# Antibody Fv designs against a YbjN domain-containing protein

The target is a YbjN domain-containing protein from Actinomycetes.

Target sequence: MTEPLCATLIERYLCTRGRRYFRGQHDGEFFFVTDAHPQRLHVHLEISPAHPEVFAIRVAPACFFPAGDRALLARFADRWNTQRRGVTAIVHNSSDPQRIGVTAYKSQWIAGPVDFSEFAVFVDRAIGASIELFGELNRVAELPQTPPLMRDAG

Starting Fv, with heavy (H:) and light (L:) chains each numbered sequentially: VH: QVQLVQSGAEVKKPGSSVKVSCKASGGTLRNSVVSWVRQAPGQGLEWMGRIIPISGKTNYAQKFQGRVTITADKSTSTAYMELSSLRSEDTAVYYCARLPPPEDGPFPGYGFDVWGQGTAVTVSS VL: DIQMTQSPSSLSASVGDRVTITCRASQSININLSWYQQKPGKAPKLLIYAAEYLESGVPSRFSGSGSGTDFTLTITSLQPEDFATYYCQQDYYYPLTFGQGTKVEIK

Predicted complex (target, then binder):
């Protein structure tokens, strides 16, 4: 049984996993938090309005790193990405030039109807791989605490 | 490396139609989104619409809805854009451009990484 | 439609200058912003995608930043081949829209 990629499909996934979630700016955008030792991870599930055939998953910790860690984080991301472990580690700027972020990213191009159980496995695997990524990152870098007000610029 | 090769320049009368082709060379369009973008003389870039060749699904800018038809032939790796009821304001260079789907690896590309050379269309009486 | 407004519309600069071009979206487009370079008679060339990521083969003197509504393209040391017109483009909402362009001219 297959169905189109849509917001209802994502919401059904979240409900079947018992996730408490928040909607974003548009219909295809959902956020939730998962606790993974040793840190909480924020998960963003999105079907962009201009890319209705693309489903994207972004997972990040609540905190940012000092900009001075860029070389360390870049080397970690390069090693992780070379291993092709299901999600891509992305080192990126924040609105604060003294802070940088790391996001685990995965997307799927879905040009036709999708099976719910396959969709759910895809999401579960991406979240699991993201937990592995940040678990390994935590072993090579301490995750700093970021004041909440620093996160809303952007 | 994929290249996009477009059909040649055209001169058209008002009220007629033009059909521009865009053929992939050195690859295929099956795993791409193909857009059409035009540029009037001395002006900026204007997105007209797109097609997903594998499914045939299209989306058009509302300004062109009803006048533009975008199609693709998967067997020849060629996309087409037909614009009808031409007016002098449609005088422009018409580009095709592709957006590859995201893959595992580097951050997904949301930019048009390959462009055709452009097709000049002149609409004059 | 999302209006993309570039500033400045044109600028004059010398080789070696630092150039900054801004792009403002009329509402949030997250990071769904690309930068293109276009020379006369040529198709646009992708420089930056997803606000800050450099396309393969693009010199490191180009960089992008921003999210939400405000974005910048920076050229840290302008070279002779960089005199061109630059466009930003959003791909978050249909229709996809471009900025009006910024022409970078030799002083």
């Amino acid at each position: 049984m297959t169905e189109p990629l849509c917001a209802t499909l994502i919401e059904r996934y979240l409900c079947t996993r018992g996730r408490r979630y928040f909607r974003g700016q548009h219909d295809g955008e959902f956020f939730f938090v998962t606790d993974a030792h040793p840190q909480r991870l924020h998960v963003h599930l999105e079907i962009s309005p201009a890319h209705p055939e693309v489903f994207a998953i972004r997972v990040a910790p609540a905190c940012f790193f000092p900009a001075g860690d860029r070389a360390l984080l870049a080397r970690f991301a390069d090693r992780w990405n070379t291993q092709r472990r299901g999600v891509t580690a992305i080192v990126h700027n924040s609105s604060d030039p003294q802070r940088i972020g790391v996001t685990a990213y995965k997307s799927q191009w879905i040009a036709g109807p999708v099976d719910f159980s396959e969709f759910a496995v895809f999401v579960d695997r991406a979240i699991g791989a993201s937990i592995e990524l940040f678990g390994e990152l935590n072993r090579v870098a301490e995750l700093p605490q970021t004041p909440p007000l620093m996160r809303d610029a952007g | 490396q994929v290249q996009l090769v477009q059909s040649g320049a055209e001169v058209k009368k008002p009220g007629s139609s033009v059909k521009v082709s865009c053929k992939a060379s050195g690859g295929t369009l099956r795993n791409s989104v193909v857009s059409w973008v035009r540029q009037a003389p001395g002006q900026g870039l204007e997105w007209m619409g797109r097609i997903i060749p594998i499914s045939g699904k299209t989306n058009y800018a509302q300004k062109f809805q009803g006048r533009v038809t975008i199609t693709a032939d998967k067997s020849t790796s060629t996309a087409y854009m037909e614009l009808s009821s031409l007016r002098s304001e449609d005088t422009a260079v018409y580009y095709c451009a592709r957006l590859p789907p995201p893959e595992d690896g580097p951050f997904p590309g949301y930019g048009f990484d390959v462009w055709g050379q452009g097709t000049a269309v002149t609409v004059s009486s | 439609d999302i209006q993309m407004t570039q500033s400045p519309s044109s600028l004059s600069a010398s080789v070696g200058d630092r150039v900054t071009i801004t792009c403002r979206a009329s509402q949030s487009i997250n990071i769904n912003l690309s930068w293109y370079q276009q020379k006369p008679g040529k198709a646009p060339k992708l420089l930056i995608y997803a606000a800050e990521y450099l396309e393969s083969g693009v010199p490191s003197r180009f960089s992008g930043s921003g999210s939400g509504t405000d974005f910048t393209l920076t050229i840290t040391s302008l070279q002779p081949e960089d005199f061109a017109t630059y466009y930003c483009q959003q791909d978050y909402y249909y229709p996809l829209t471009f900025g009006q362009g910024t022409k970078v001219e030799i002083k």

All structures and binding effects are computational predictions, and none rests on experimental measurement.

## Design 1

The predicted verdict on H:p.Val33Asn + L:p.Asn32Leu + L:p.Leu96Tyr is strongly destabilizing for binding. The original residues only graze the target: H:Val33 at Glu53, L:Asn32 at Ser48 and His51, and L:Leu96 at Ala50. The variant cannot be placed reliably, so its contacts offer no explanation.

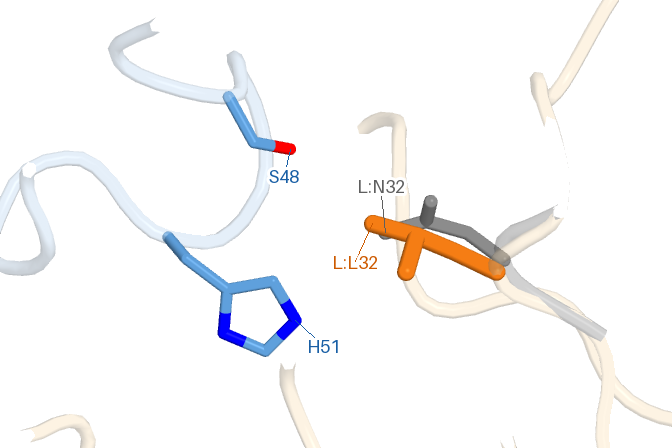
L:p.Asn32Leu is overlaid on the earlier pose near target Ser48 and His51, with the old side chain gray, the new one orange and target residues blue. The close-ups each come from a single predicted structure, whose polar contacts are dashed; the text goes by what most predictions agree on, which may be fewer bonds.

## Design 2

When evaluated, L:p.Tyr94Leu helps predicted binding and becomes the running best. In CDR-L3, L:Tyr94 packs against target loop residue Ala50 and hydrogen-bonds to its backbone. Leucine keeps the packing, while H:Arg50 takes over the hydrogen bonding. A nonpolar side chain therefore appears sufficient here.

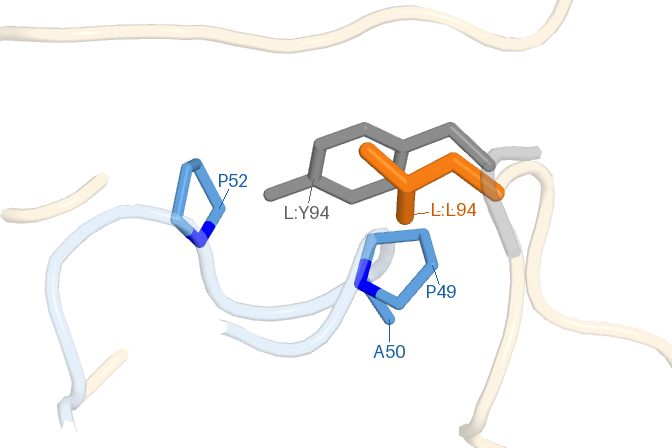
L:p.Tyr94Leu is shown with target Pro49, Ala50 and Pro52.

## Design 3

With H:p.Ser32His + H:p.Ile54Pro + L:p.Tyr93Leu, the complex is predicted to be less stable. H:His32 remains marginal at target Trp109, and H:Pro54 gains packing against Trp109 and Ala111. L:Leu93 still meets target Pro49 but lacks the hydroxyl to bond with Gln25. Neighboring L:Tyr92 also loses its hydrogen bonds to target His26 and Glu46. This disrupted polar network plausibly outweighs the added packing, although no edit is isolated.

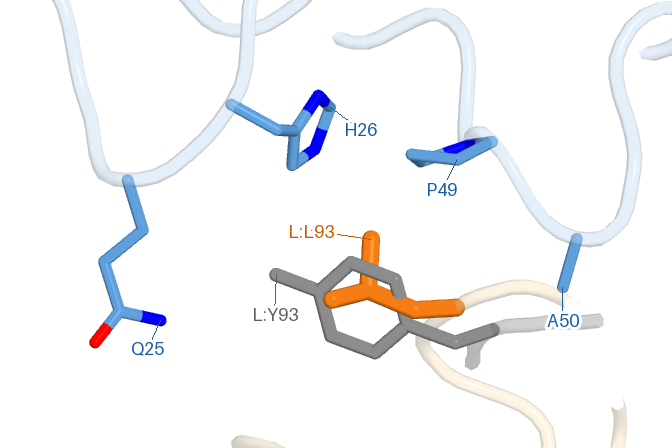
L:p.Tyr93Leu is shown with target Gln25, His26, Pro49 and Ala50.

## Design 4

L:p.Ser28Arg + L:p.Tyr53Leu + L:p.Tyr92Lys is expected to weaken binding. L:Ser28 and L:Tyr53 hydrogen-bond to target Gln25 and the Val91 backbone, respectively, whereas their replacements make no lasting contact. L:Lys92 keeps the backbone bond to target Ala50 and forms a salt bridge with Glu46, but gives up the tyrosine's packing and hydrogen bonds at His26 and Glu46. The new charge pair apparently cannot offset the combined losses.

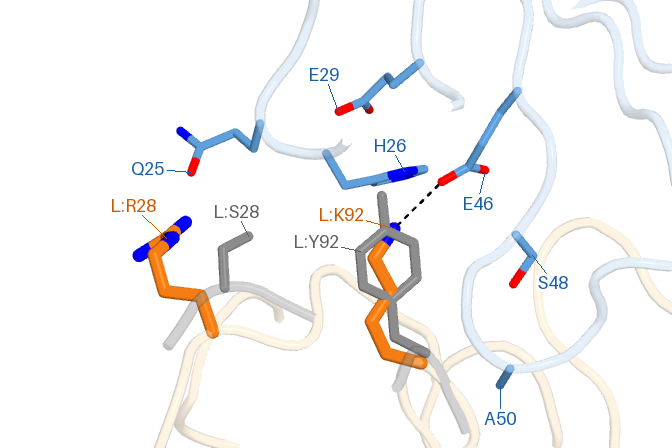
L:p.Tyr92Lys + L:p.Ser28Arg is shown with target Gln25, His26, Glu29, Glu46, Ser48 and Ala50.

## Design 5

H:p.Tyr110Phe + L:p.Ser28Gly + L:p.Tyr92Trp is flagged by the prediction as probably far looser than the running best. No credible pose emerges. H:Tyr110 has no persistent contact to lose, and L:Ser28 binds target Gln25 through its backbone. Tryptophan at L:92 is a plausible culprit, since it is bulkier than tyrosine and lacks a hydroxyl for target His26 and Glu46.

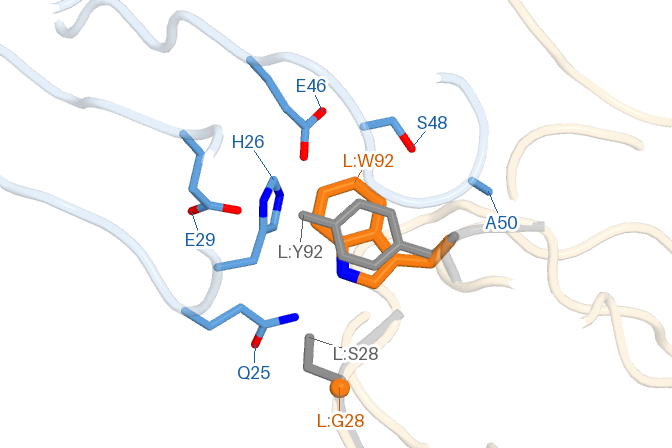
L:p.Tyr92Trp + L:p.Ser28Gly is overlaid on the earlier pose near target Gln25, His26, Glu46 and Ala50.

## Design 6

For H:p.Pro102Asn + H:p.Tyr110Phe + L:p.Tyr53Phe, the computed verdict is neutral for binding, and the running best stands. H:Asn102 abandons the proline's packing against target Val54 and Trp109. H:Phe110 gains contact with target His51, and L:Phe53 trades the bond to the Val91 backbone for packing against Ile90. These gains and losses may cancel.

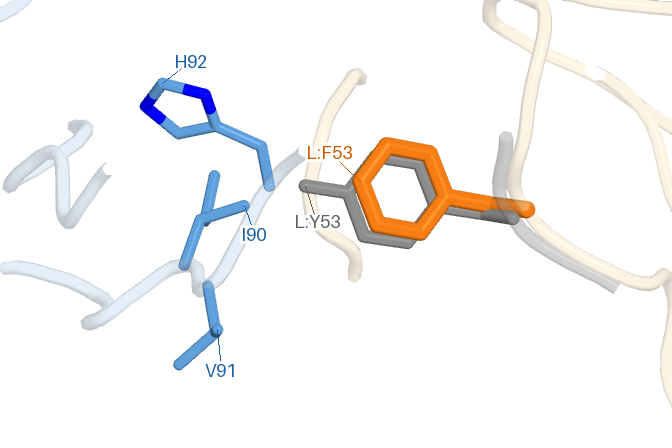
L:p.Tyr53Phe is shown with target Ile90, Val91 and His92.

## Design 7

On evaluation, H:p.Arg50Lys + H:p.Asp104Gly + L:p.Ser28Asn neither helps nor hurts predicted binding and is not retained. H:Lys50 preserves the hydrogen bond to the target Ala50 backbone, while L:Asn28 rests against Gln25 instead of bonding to it. H:Gly104 removes a salt bridge with target Lys106, which suggests that this charge pair is dispensable.

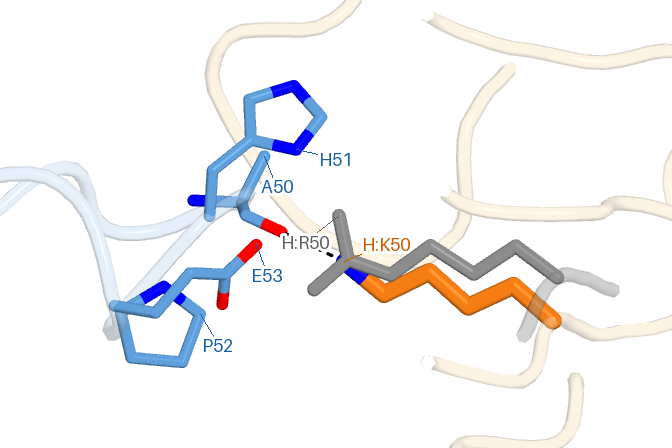
H:p.Arg50Lys is shown with target Ala50, His51, Pro52 and Glu53.

## Design 8

If the binder acquires H:p.Glu103Asp + H:p.Gly105Phe + L:p.Leu94Thr, the modelled complex is about as stable as before, so the running best is unchanged. In CDR-H3, H:Asp103 gains packing against target Gln108 and Trp109, while H:Phe105 loses the glycine's backbone bond to Thr88. L:Thr94 maintains contact with target Ala50. The salt bridge from H:Asp104 to target Lys106 again disappears without net cost.

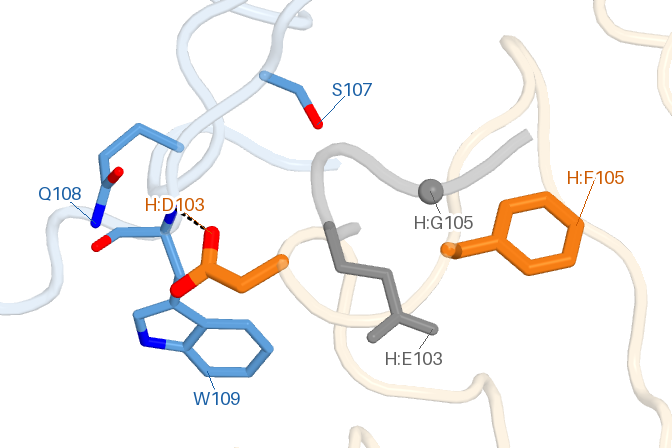
H:p.Gly105Phe + H:p.Glu103Asp is shown near target Ser107, Gln108 and Trp109, with the old binder overlaid on the new pose.

## Design 9

H:p.Ile54Leu + H:p.Leu99Ile + H:p.Pro101Met is expected to improve binding, and all three edits carry forward. In CDR-H3, H:Pro101 contacts only target Trp109, whereas the longer, flexible methionine also reaches His51 and Val54. H:Leu54 in CDR-H2 firms up a faint contact with Trp109, and H:Ile99 remains marginal at His51. H:Lys57 also gains a salt bridge with target Glu53. Better nonpolar coverage around Trp109 may explain the gain, though the credit cannot be divided.

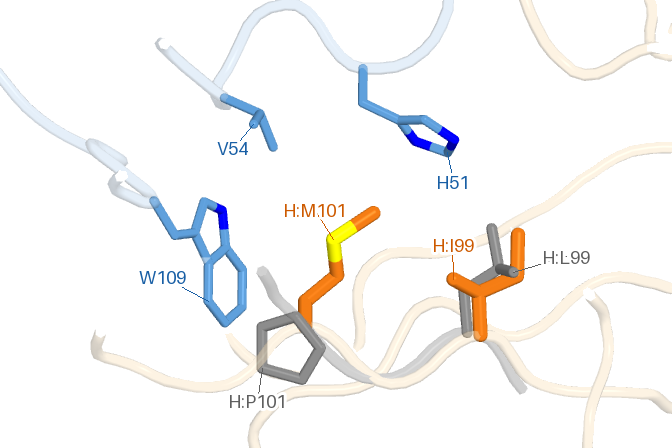
H:p.Pro101Met + H:p.Leu99Ile is shown with target His51, Val54 and Trp109.

## Design 10

L:p.Tyr53Phe is flagged as probably tighter than the running best in the prediction, and is adopted. At this stage, L:Tyr53 in CDR-L2 lies against target strand residue Ile90 and no longer bonds to Val91. Phenylalanine makes the same contact, so no new interaction explains the gain. Removing an unpaired hydroxyl beside a nonpolar surface may lower the cost of burial. In design 6, the accompanying edits or the loss of the Val91 bond could have masked this benefit.

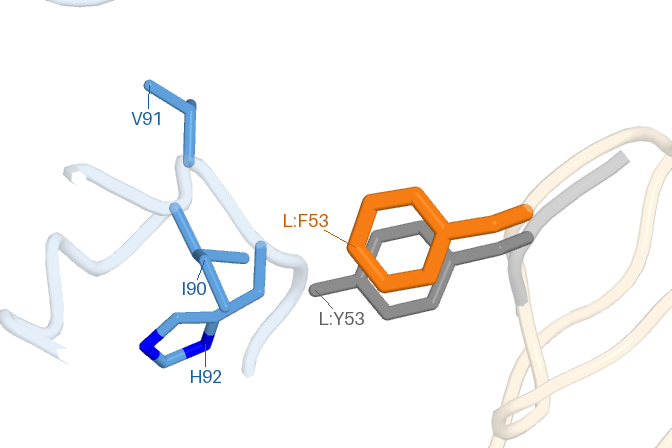
L:p.Tyr53Phe is shown with target Ile90, Val91 and His92.

## Design 11

The predicted verdict on H:p.Lys57Thr is neutral for binding, and the lysine stays. Threonine loses the CDR-H2 salt bridge with target Glu53, and the backbone bond from L:Ser28 to target Gln25 also lapses. The bridge thus appears to add little, perhaps because water competes for both charges.

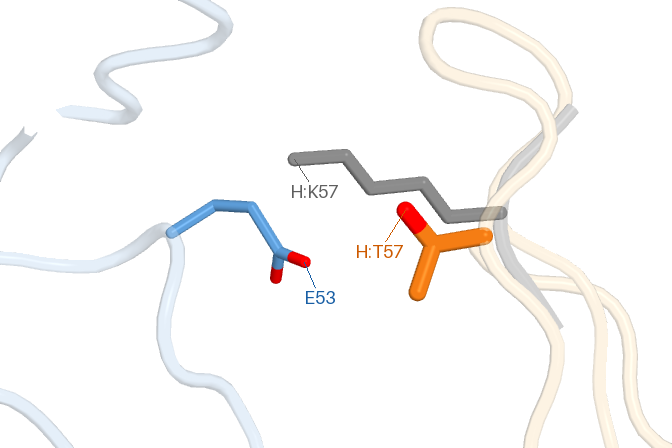
H:p.Lys57Thr is shown with target Glu53.

## Design 12

When evaluated, H:p.Glu103His + H:p.Gly105Arg + L:p.Leu94Phe helps predicted binding and becomes the running best. L:Phe94 extends the leucine's packing from target Ala50 to Pro52, a favorable partner for an aromatic ring. Neither H:His103 nor H:Arg105 holds a stable contact, and the backbone bond from H:103 to target Gln108 is lost. Elsewhere, H:Arg50 leaves target Ala50 and pairs with Glu53, and L:Asp91 regains a backbone bond to His51. The phenylalanine is the most evident contributor, but it is not tested alone.

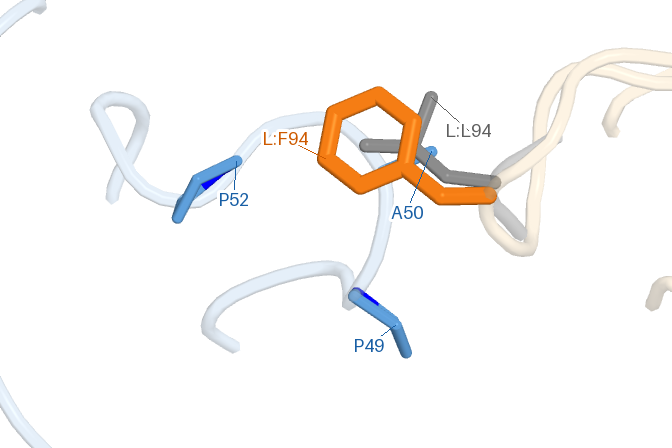
L:p.Leu94Phe is shown with target Pro49, Ala50 and Pro52.

## Design 13

With H:p.Arg50Lys + H:p.Pro102Ile + L:p.Tyr93Leu, the complex is predicted to be much less stable. H:Lys50 retains the salt bridge with target Glu53, but H:Ile102 only brushes Trp109, where proline packs. As in design 3, L:Leu93 loses the bond to target Gln25, and L:Tyr92 loses its bonds to His26 and Glu46. The recurrence suggests that L:Tyr93 helps position its neighbor.

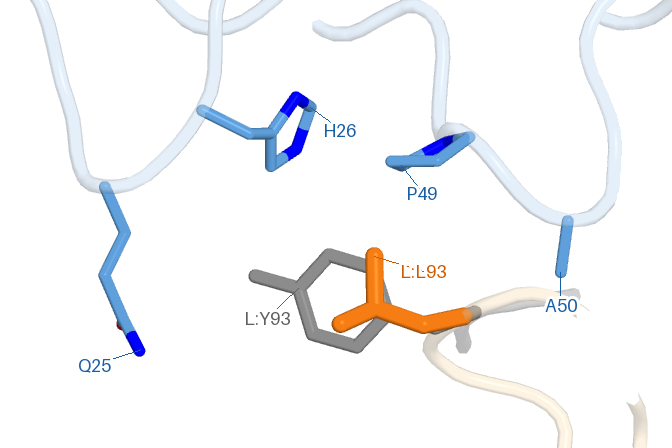
L:p.Tyr93Leu is shown with target Gln25, His26, Pro49 and Ala50.

## Design 14

H:p.Val33Met + H:p.Phe107Met + L:p.Asp91Gln is expected to weaken binding greatly. The Fv adopts a different pose. H:Met33 and H:Met107 make only glancing contacts, replacing packing against target Trp109 and Ile90, respectively. L:Asp91 packs against and hydrogen-bonds to target His51, whereas L:Gln91 makes a backbone bond to Asn93. Changing three anchors together probably dislodges the original arrangement, leaving their separate roles unresolved.

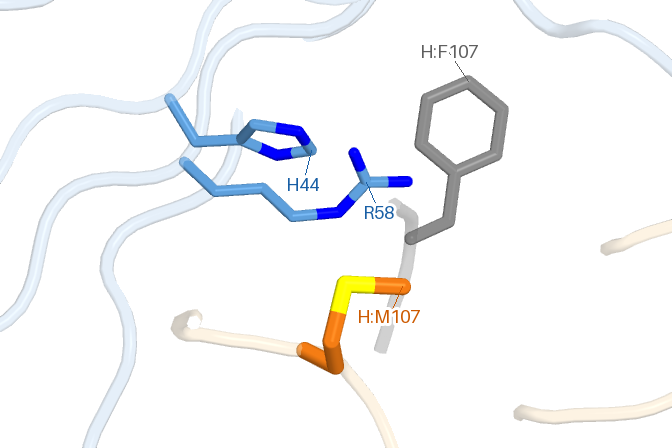
H:p.Phe107Met is shown near target His44 and Arg58, with the old binder overlaid on the new pose.

## Design 15

The prediction flags H:p.Arg50Asp + H:p.Pro106Trp + L:p.Tyr92Trp as probably far looser than the running best. No dependable pose is found, so any explanation is inferred from the earlier contacts. H:Asp50 would put a negative charge where arginine pairs with target Glu53, and H:Trp106 adds bulk where proline skims Thr88. As in design 5, L:Trp92 removes the hydroxyl that serves target His26 and Glu46.

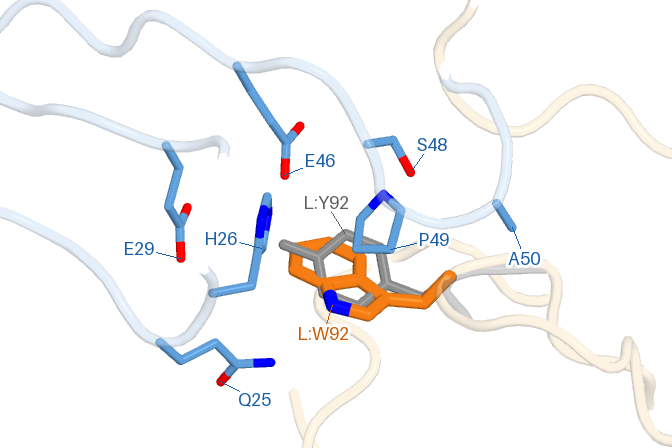
L:p.Tyr92Trp is overlaid on the earlier pose near target His26, Glu46, Pro49 and Ala50.

## Final design and target preferences

Design 12 is the overall best, with a confidently modelled interface and far better predicted binding than the start. It carries H:p.Ile54Leu + H:p.Leu99Ile + H:p.Pro101Met + H:p.Glu103His + H:p.Gly105Arg + L:p.Tyr53Phe + L:p.Tyr94Phe.

Final sequence: VH: QVQLVQSGAEVKKPGSSVKVSCKASGGTLRNSVVSWVRQAPGQGLEWMGRIIPLSGKTNYAQKFQGRVTITADKSTSTAYMELSSLRSEDTAVYYCARIPMPHDRPFPGYGFDVWGQGTAVTVSS VL: DIQMTQSPSSLSASVGDRVTITCRASQSININLSWYQQKPGKAPKLLIYAAEFLESGVPSRFSGSGSGTDFTLTITSLQPEDFATYYCQQDYYFPLTFGQGTKVEIK

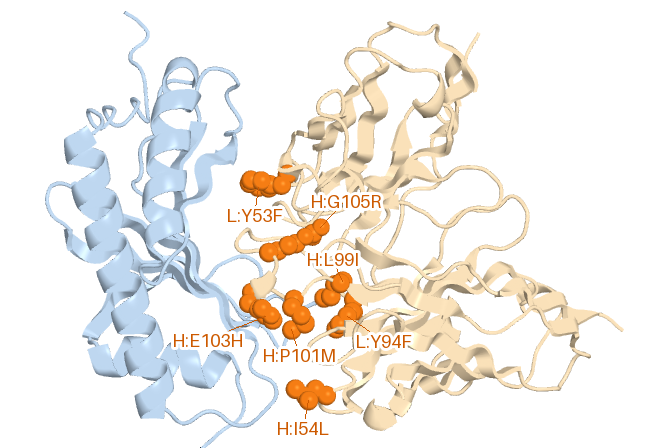
The final complex is shown with the target pale blue, the binder pale orange and side chains that differ from the start as orange spheres.

The predictions favor a conserved polar core in CDR-L3: L:Asp91 at target His51, L:Tyr92 at His26, Glu46 and the Ala50 backbone, and L:Tyr93 at Gln25 and Pro49. Every design that replaces one of these fares worse, though always alongside other edits.

Around this core, they favor nonpolar side chains: L:Phe94 against target Ala50 and Pro52, L:Phe53 and H:Phe107 against Ile90, and H:Val33, H:Met101 and H:Pro102 against Trp109. Hydroxyls at L:53 and L:94 appear unnecessary. H:Pro108 at target Ile90 and Tyr105, and L:Glu52 at His92 and Asn93, also contribute contacts but are never varied.

A positive residue at H:50 appears to suit target Glu53, whereas salt bridges from H:57 and H:104 seem expendable. The predictions argue against tryptophan or lysine at L:92, leucine at L:93 and an acidic residue at H:50, and against replacing the anchors on target His51, Ile90 and Trp109 together.